We start with a nanobody lying against its target, a PRC-barrel domain containing protein from Actinomycetes.

The target sequence is: MGYRERRVEMIARAAAPYLEPGEQIRTGFMTVTGSGIITVPAETIVVTDRAVLVVGRDGAQRLPRDVRFGKPSGIYHKFELDRTYKVHRQWFKEVVAADEALGASSTDDGPAAGPAAGEH

The starting nanobody is: QVQLQESGGGLVQPGGSLRLSCAASGSTISDLVMGWYRQDPGKGRELVALIFTSGSTIYAGSVKGRFTISRDNAKNTVYLEMSSLKPEDTAVYYCNAISNDDDGAFRMFWGQGTQVTVSS

Predicted starting complex, target first:
């Protein structure tokens, strides 16, 4: 009972200083760096409805929301943004969720529930 | 599924104080990231504060030092204590819960909102 909650906490904490008004977190995952015996956390990737945030020690880089991460497999999955990143399989559901949200978002006019009469 | 109900909004003079409450039902909040957002007419909802399962907090810069978020898991309730209120704080305030679905997507749950109006 804490595993999923800890992931949400980590991603929300990383995103909070960099979210724009109205921007909604969709998912996120942590990258690793290192080789062989030692891998250590590197950047936190936050996927929102507007952007991909690459959050590091010294700030965040905002990338277009049209980035696909690719279907992950194995123990580590590599993907390209401004450079090569690597993600451990413990985050693969979030990687898949990110690409799925992109597909749904690109075709969805979205909401019948806008400011209808009686909007709550 | 969690249901959220805000209360405690109202009209207050600049410099005044107000305490918002968010009662949750249908699910416990002990494992959820809870938050407050606010919305001006014609704008998206912006983050005001988050409180994590650990009790640690994050605040938007515009409210830091003036607002305090807290949680009482025994009462299944989250609070926002607001002080030194300014006309710019006028908004509808929404309680929010964030959970991570089994498929890696984050899901946000919202209350109906409570109006805070700061005017002389």
């Amino acid at each position: 009972m804490g595993y999923r909650e800890r992931r949400v906490e980590m991603i929300a904490r990383a995103a909070a200083p960099y979210l724009e008004p109205g921007e909604q977190i969709r998912t996120g995952f942590m990258t690793v760096t290192g080789s062989g015996i030692i891998t250590v956390p590197a950047e936190t990737i936050v996927v929102t409805d507007r952007a991909v945030l690459v959050v590091g020690r010294d700030g965040a880089q905002r990338l277009p929301r049209d980035v696909r991460f690719g279907k992950p497999s194995g123990i580590y999955h590599k993907f390209e943004l401004d450079r090569t990143y690597k993600v451990h399989r413990q985050w693969f559901k979030e990687v898949v969720a990110a690409d799925e949200a992109l597909g749904a978002s690109s075709t969805d006019d979205g909401p019948a529930a806008g400011p209808a009469a009686g909007e709550h | 599924q969690v249901q959220l109900q805000e209360s405690g909004g109202g009209l207050v003079q600049p410099g005044g104080s107000l305490r918002l409450s968010c009662a949750a039902s249908g699910s416990t909040i002990s494992d959820l990231v809870m938050g407050w957002y606010r919305q001006d007419p014609g704008k998206g909802r912006e983050l005001v504060a988050l409180i994590f399962t650990s009790g640690s907090t994050i605040y938007a810069g515009s409210v830091k030092g003036r607002f305090t978020i807290s949680r009482d898991n025994a009462k299944n309730t989250v609070y926002l204590e607001m002080s030194s209120l300014k006309p710019e704080d006028t908004a509808v305030y929404y309680c929010n819960a964030i959970s991570n679905d089994d498929d890696g997507a984050f899901r946000m749950f919202w209350g109906q909102g409570t109006q805070v109006t700061v005017s002389s």

Residues are numbered sequentially along each chain, without an antibody scheme. The binder's CDR1 and CDR2 loops rest on a target helix running from Arg4 to Ala16, while its framework meets the loop at Pro21 and Gly22. CDR3 reaches from that helix to the target's strand at Arg26 and Thr27, and on to Lys93 in another helix. All structures and binding outcomes here are computational estimates, and none has been measured.

Our first design, G104K in CDR3, is predicted to be very harmful. The glycine hydrogen bonds through its backbone to the target's Thr27. With lysine, the nanobody cannot be placed reliably, so we have no new contacts to inspect. A positive charge may be unwelcome near the target's Lys93, but that is a guess. The starting design remains the parent sequence, the best so far and the one we mutate next.

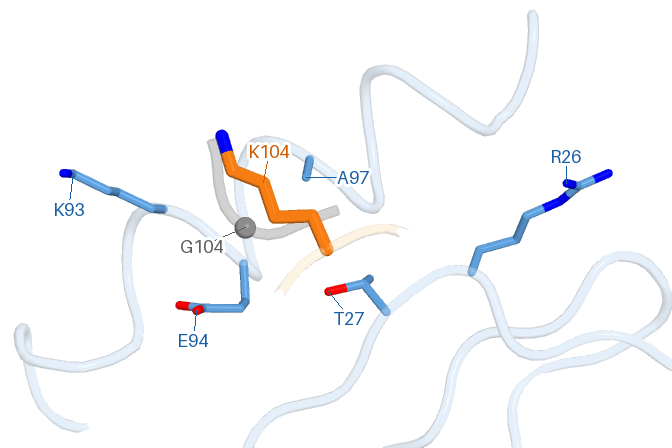
G104K is shown with the old side chain gray, the new one orange, and target residues including Thr27 and Lys93 blue. Here and below, any dashes link polar atoms that lie close in one sampled model; the text goes by what most predictions agree on, which may be fewer bonds.

Moving to CDR2, the mutation T53A is predicted to be helpful. Threonine hydrogen bonds to the target's Glu9, whereas alanine has no hydroxyl and only grazes Met1 and Glu9. Elsewhere, the binder's Asp102 gains a salt bridge with the target's Lys93. The threonine's bond is apparently dispensable, and the benefit may come from that distant charge pair. Ala53 joins the parent sequence.

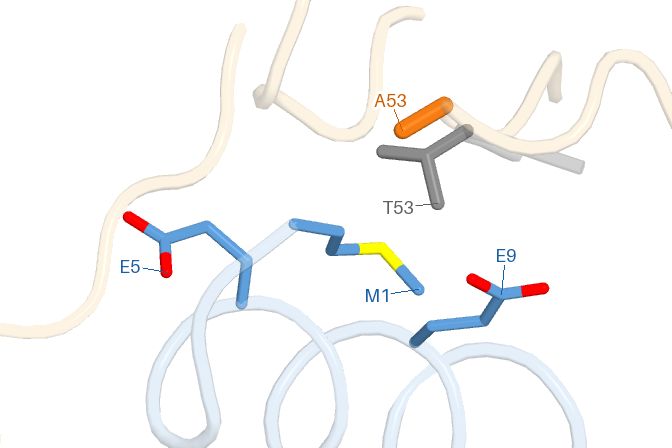
T53A is shown with the target's Met1, Glu5 and Glu9.

Next door, S54L is predicted to be helpful. In the parent sequence, Ser54 hydrogen bonds to the target's Glu9, while the leucine finds no lasting partner on the target. The contacts don't explain this gain, and we cannot credit new hydrophobic packing. We carry Leu54 forward.

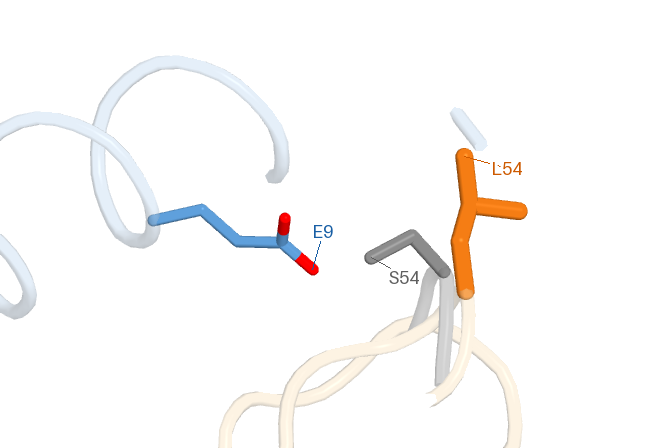
S54L appears alongside the target's Glu9.

Now take D31N, F52Y, N100Y and R107T, spread over all three CDRs and together predicted to be very harmful. Asn31 gives up the aspartate's contacts with the target's Met1 and Glu5. Tyr52 trades the target's Arg13 for Glu5, and Thr107 loses the arginine's contact with its His120. Tyr100 does add packing on the target's Arg7 and a hydrogen bond to Glu94. But the nanobody shifts, and its framework Arg45 loses a backbone hydrogen bond with the target's Gly22. Local gains can accompany wider losses, and we keep the parent sequence.

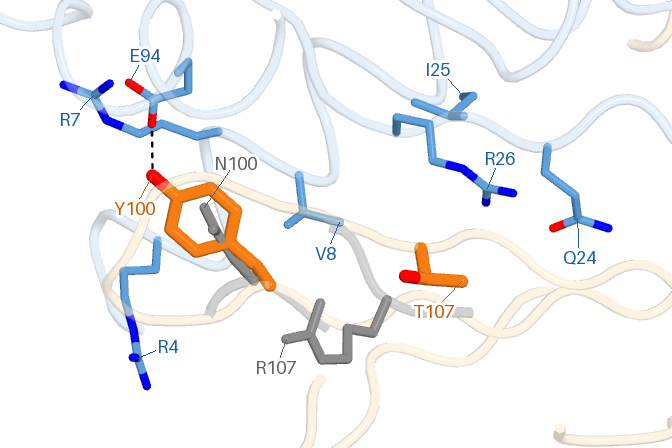
N100Y and R107T are shown with target residues including Arg4, Arg7, Ile25 and Glu94.

The design combining D31K, S99Y, N100V and D103S is predicted to be strongly harmful. Lys31 leaves the target's Met1 and Glu5, although its charge might seem to suit the glutamate. In CDR3, Val100 keeps the target's Val8 but loses Arg4, and positions 99 and 103 lose what faint contact they had. The binder moves and again breaks its backbone bond with the target's Gly22. No single mutation can be blamed, and none is kept.

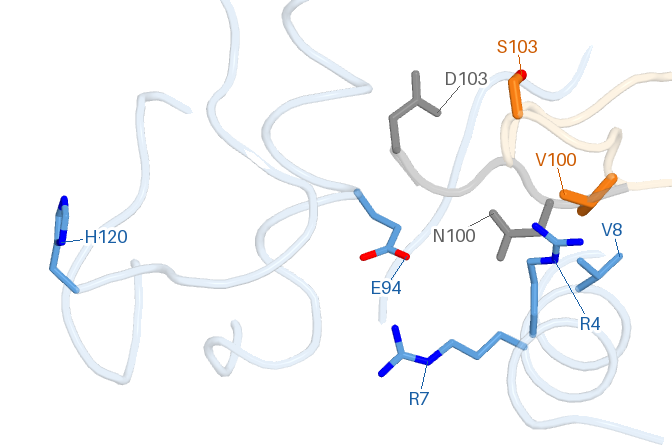
N100V and D103S appear with target residues including Arg4, Val8 and Glu94.

With V33P, I98T, N100P and G104L, the change is predicted to be very harmful. Pro33 and Thr98 each add contact with the target's Ala12, and Leu104 reaches its Lys93 while preserving the bond to Thr27. However, Pro100 loses the target's Arg4, Asp102 loses its backbone bond to Lys93, and Phe106 stops packing against Arg26 and Thr27. Proline restricts the backbone, so altered loop shapes could contribute. The parent sequence stands.

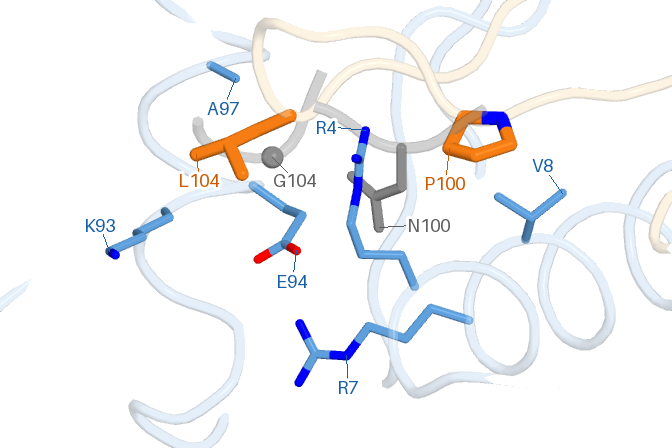
G104L and N100P are drawn with target residues including Arg4, Val8 and Lys93.

Next come D31T, N100L, A105L and M108Y, a set predicted to be helpful. Thr31 keeps the contacts with the target's Met1 and Glu5 while removing a negative charge beside that glutamate. Leu100 lies against the target's Arg4 and Arg7, exchanging Val8 for a second arginine, whose long carbon stem can suit a leucine. Leu105 turns a glancing contact with the target's Ala97 into packing. Tyr108 rests on the target's Gln24, as methionine did, and adds a hydrogen bond to the backbone of Ile25. The binder's Glu46 does lose contact with the target's Pro21. This design alone cannot divide the credit, and all four mutations enter the parent sequence.

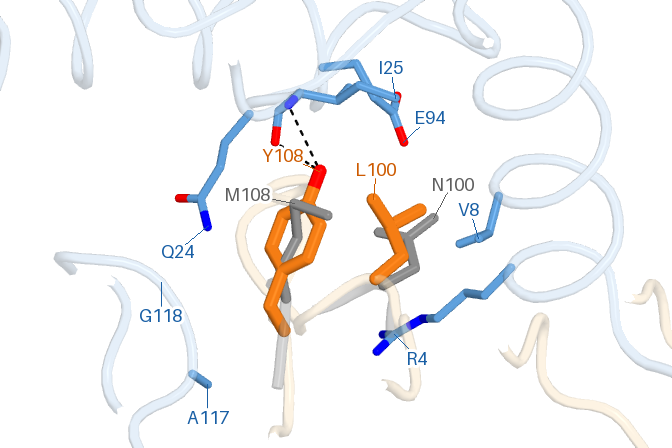
M108Y and N100L are shown with target residues including Arg4, Val8, Gln24 and Ile25.

The combination of A53T, L100V, L105A and Y108M is predicted to be severely harmful. Three of these restore starting residues. In the current parent sequence, Ala53 has a backbone hydrogen bond to the target's Glu9, which Thr53 lacks. Val100 swaps the target's Arg7 for Val8, Ala105 only brushes its Ala97, and Met108 loses the bond to its Ile25. The nanobody also repositions. Several supports seem to weaken at once, and we keep none of these changes.

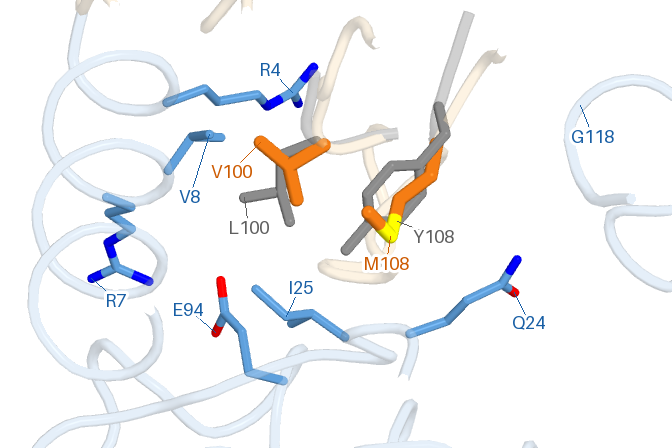
Y108M and L100V appear with target residues including Arg4, Arg7, Gln24 and Ile25.

Within CDR3, I98K, S99T, G104M and F106L are together predicted to be harmless, with no real gain. Lys98 loosens the packing on the target's Val8, and position 99 stays marginal. Leu106 retains the target's Ile25 and the backbone bond with Arg26, but loses the ring's reach to Val8 and Ile11. As the binder shifts, Met104 keeps the bond to the target's Thr27 and adds packing on Tyr3, Lys93 and Glu94, perhaps compensating. So position 104 need not always be glycine. The parent sequence is unchanged.

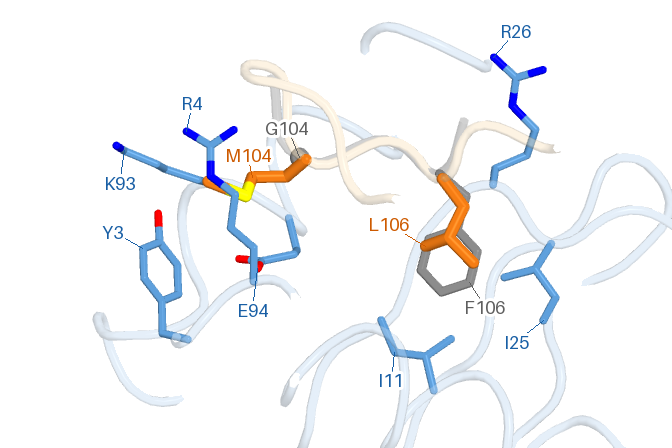
F106L and G104M are drawn with target residues including Tyr3, Ile11, Ile25 and Lys93.

On its own, D103Y is predicted to be neutral. Aspartate and tyrosine both just skim the target's Lys93 and Ala97, although the binder's placement changes. This CDR3 side chain probably contributes little, and we stay with aspartate.

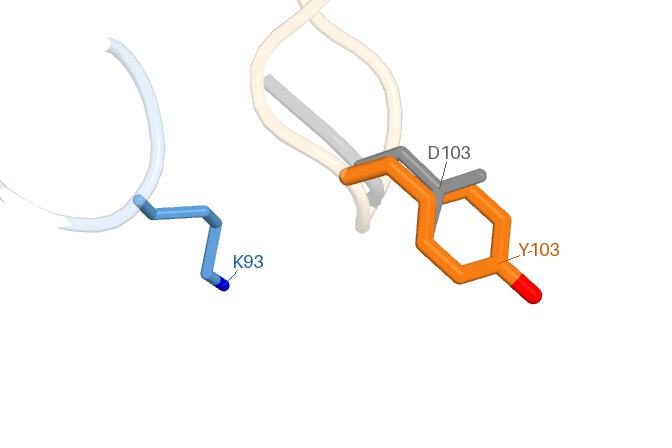
D103Y is shown with the target's Lys93.

Put D101P, D103G, G104A and Y108I together, and the result is predicted to be very harmful. Pro101 gains packing on the target's Val8, and Ala104 on its Lys93 and Glu94, while Gly103 has no persistent contact. Ile108 loses the tyrosine's hydrogen bond and scarcely reaches the target's Gln24 and Ile25. The binder shifts, and its Asp102 loses the backbone bond to the target's Lys93. The new packing apparently cannot cover those losses, so the parent sequence stays.

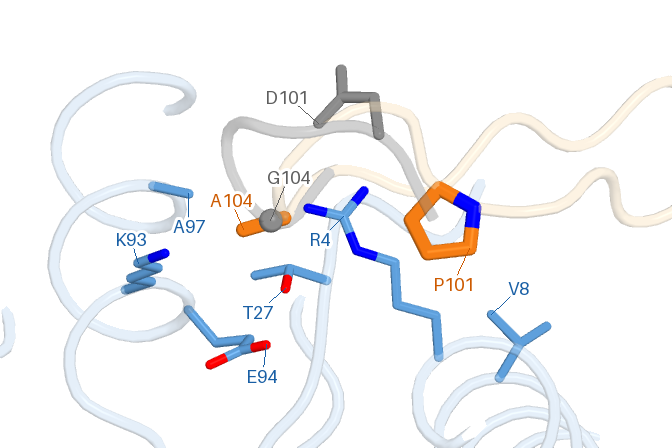
G104A and D101P appear with target residues including Val8, Thr27, Lys93 and Glu94.

The single reversion Y108M is predicted to be harmful. Methionine makes only slight contact with the target's Gln24 and no hydrogen bond to Ile25. The binder's Glu46 regains the target's Pro21, evidently without making up the difference. Here one position is isolated, so we can say that the tyrosine itself contributes, and we retain it.

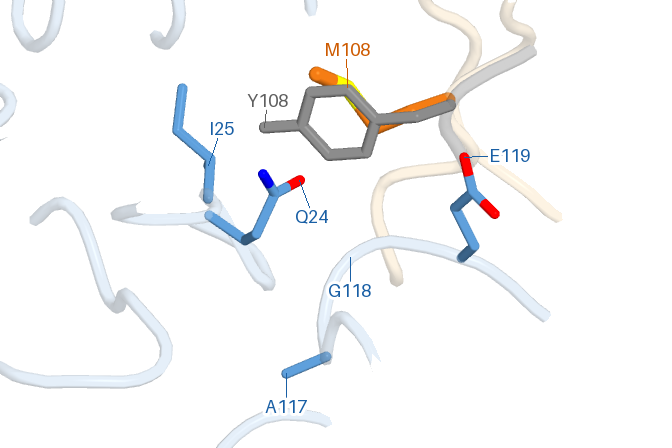
Y108M is drawn with target residues including Gln24 and Ile25.

The mutation L105H is predicted to be harmless, leaving things about level. Like leucine, histidine packs against the target's Ala97, and it adds packing and a hydrogen bond with the target's Glu100. That bond may do little more than replace bonds to water. Leu105 remains in the parent sequence.

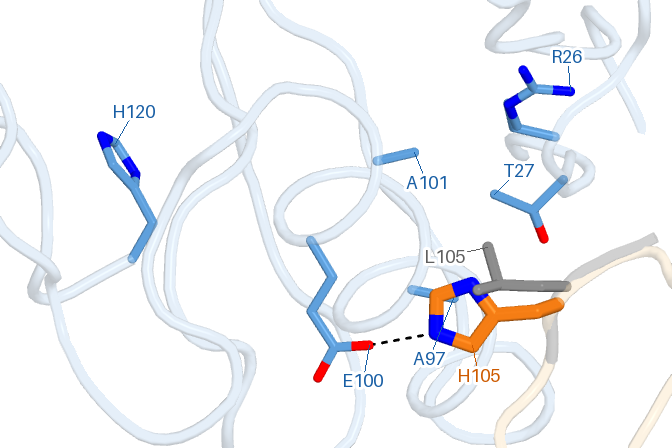
L105H is shown with target residues including Ala97, Glu100 and Ala101.

A design carrying L50D, F52Y, I98N and D102E is predicted to be harmful. The CDR2 contacts hardly change: position 50 still grazes the target's Ala16, and Tyr52 covers its Glu9 and Arg13 as phenylalanine did. In CDR3, polar Asn98 largely loses the hydrophobic contact with the target's Val8. Glu102 keeps the backbone bond to the target's Lys93 but loses the salt bridge with Arg4, suggesting that length matters as well as charge. Any of these mutations could contribute, and none goes forward.

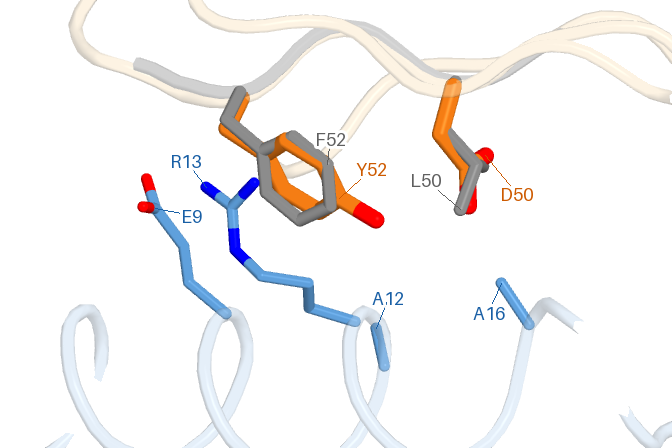
F52Y and L50D appear with the target's Glu9, Ala12, Arg13 and Ala16.

Taken together, T31S, A53V, L100G and L105F are predicted to be neutral. Ser31 loses the target's Met1, while Val53 picks it up and keeps the backbone bond to Glu9. Gly100 gives up the leucine's packing on the target's arginines, and Phe105 extends from the target's Ala97 to its Glu100. The binder shifts and loses some packing on the target's Val8. Gains and losses plausibly cancel, and the parent sequence holds.

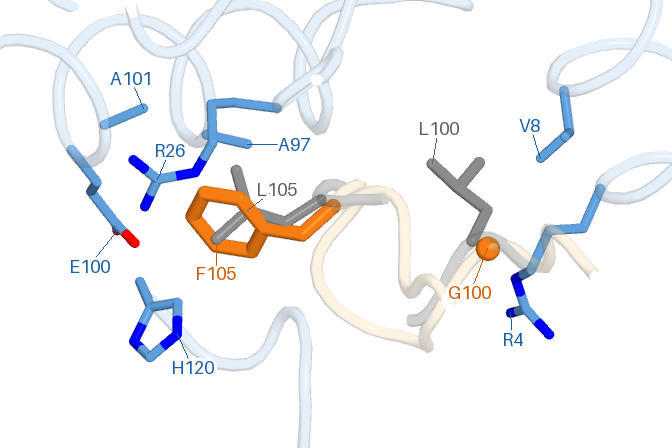
L105F and L100G are drawn with target residues including Arg4, Val8, Ala97 and Glu100.

The mutation Y108F is predicted to be harmless, though no improvement. Without the hydroxyl, the bond to the target's Ile25 backbone disappears, and the ring packs on Ile25 in place of Gln24. Since methionine fares worse here, we can infer that the aromatic ring matters more than the hydrogen bond. We keep tyrosine.

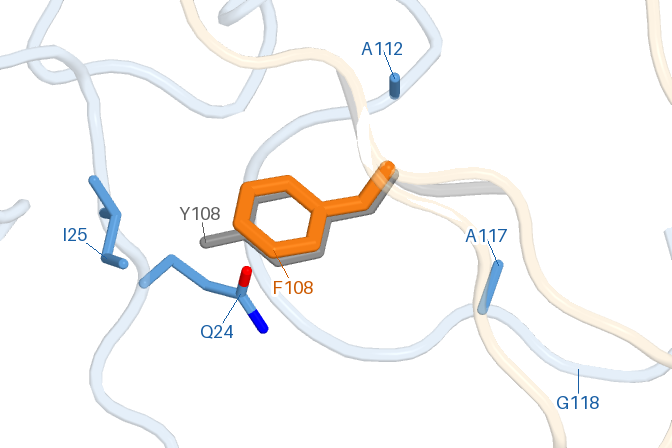
Y108F is shown with target residues including Gln24 and Ile25.

The best design overall therefore carries D31T, T53A, S54L, N100L, A105L and M108Y. Together these are predicted to be very helpful relative to the start, and the interface is modelled with confidence.

Its sequence is: QVQLQESGGGLVQPGGSLRLSCAASGSTISTLVMGWYRQDPGKGRELVALIFALGSTIYAGSVKGRFTISRDNAKNTVYLEMSSLKPEDTAVYYCNAISLDDDGLFRYFWGQGTQVTVSS

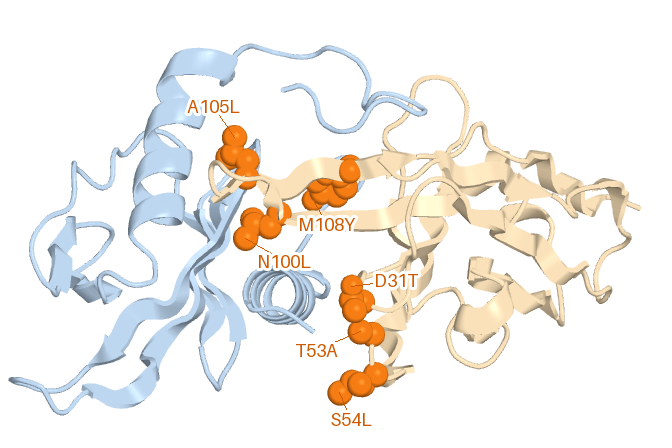
The whole final complex has the target in pale blue and the binder in pale orange, with side chains that differ from the start as orange spheres.

So what does this target want? Along its helix from Arg4 to Ala16, the predictions favor mostly uncharged binder side chains: Thr31 beside the target's Glu5, Val33 and Ile98 on its Val8, Phe52 and Ile58 on its Arg13, and Leu100 across its Arg4 and Arg7. They also prefer alanine to threonine at binder position 53 and leucine to serine at 54, for less clear reasons.

Beyond that helix, they favor backbone hydrogen bonds from the binder's Arg45, Asp102, Gly104 and Phe106 to the target's Gly22, Lys93, Thr27 and Arg26, respectively, with Asp102 also pairing with the target's Arg4. The clearest side chain preference is an aromatic ring at binder position 108, while 103 and 105 tolerate some variety. The predictions argue against lysine at 104 and methionine at 108 and, less specifically, against combinations that put proline into CDR3 or break the framework's bond with the target's Gly22.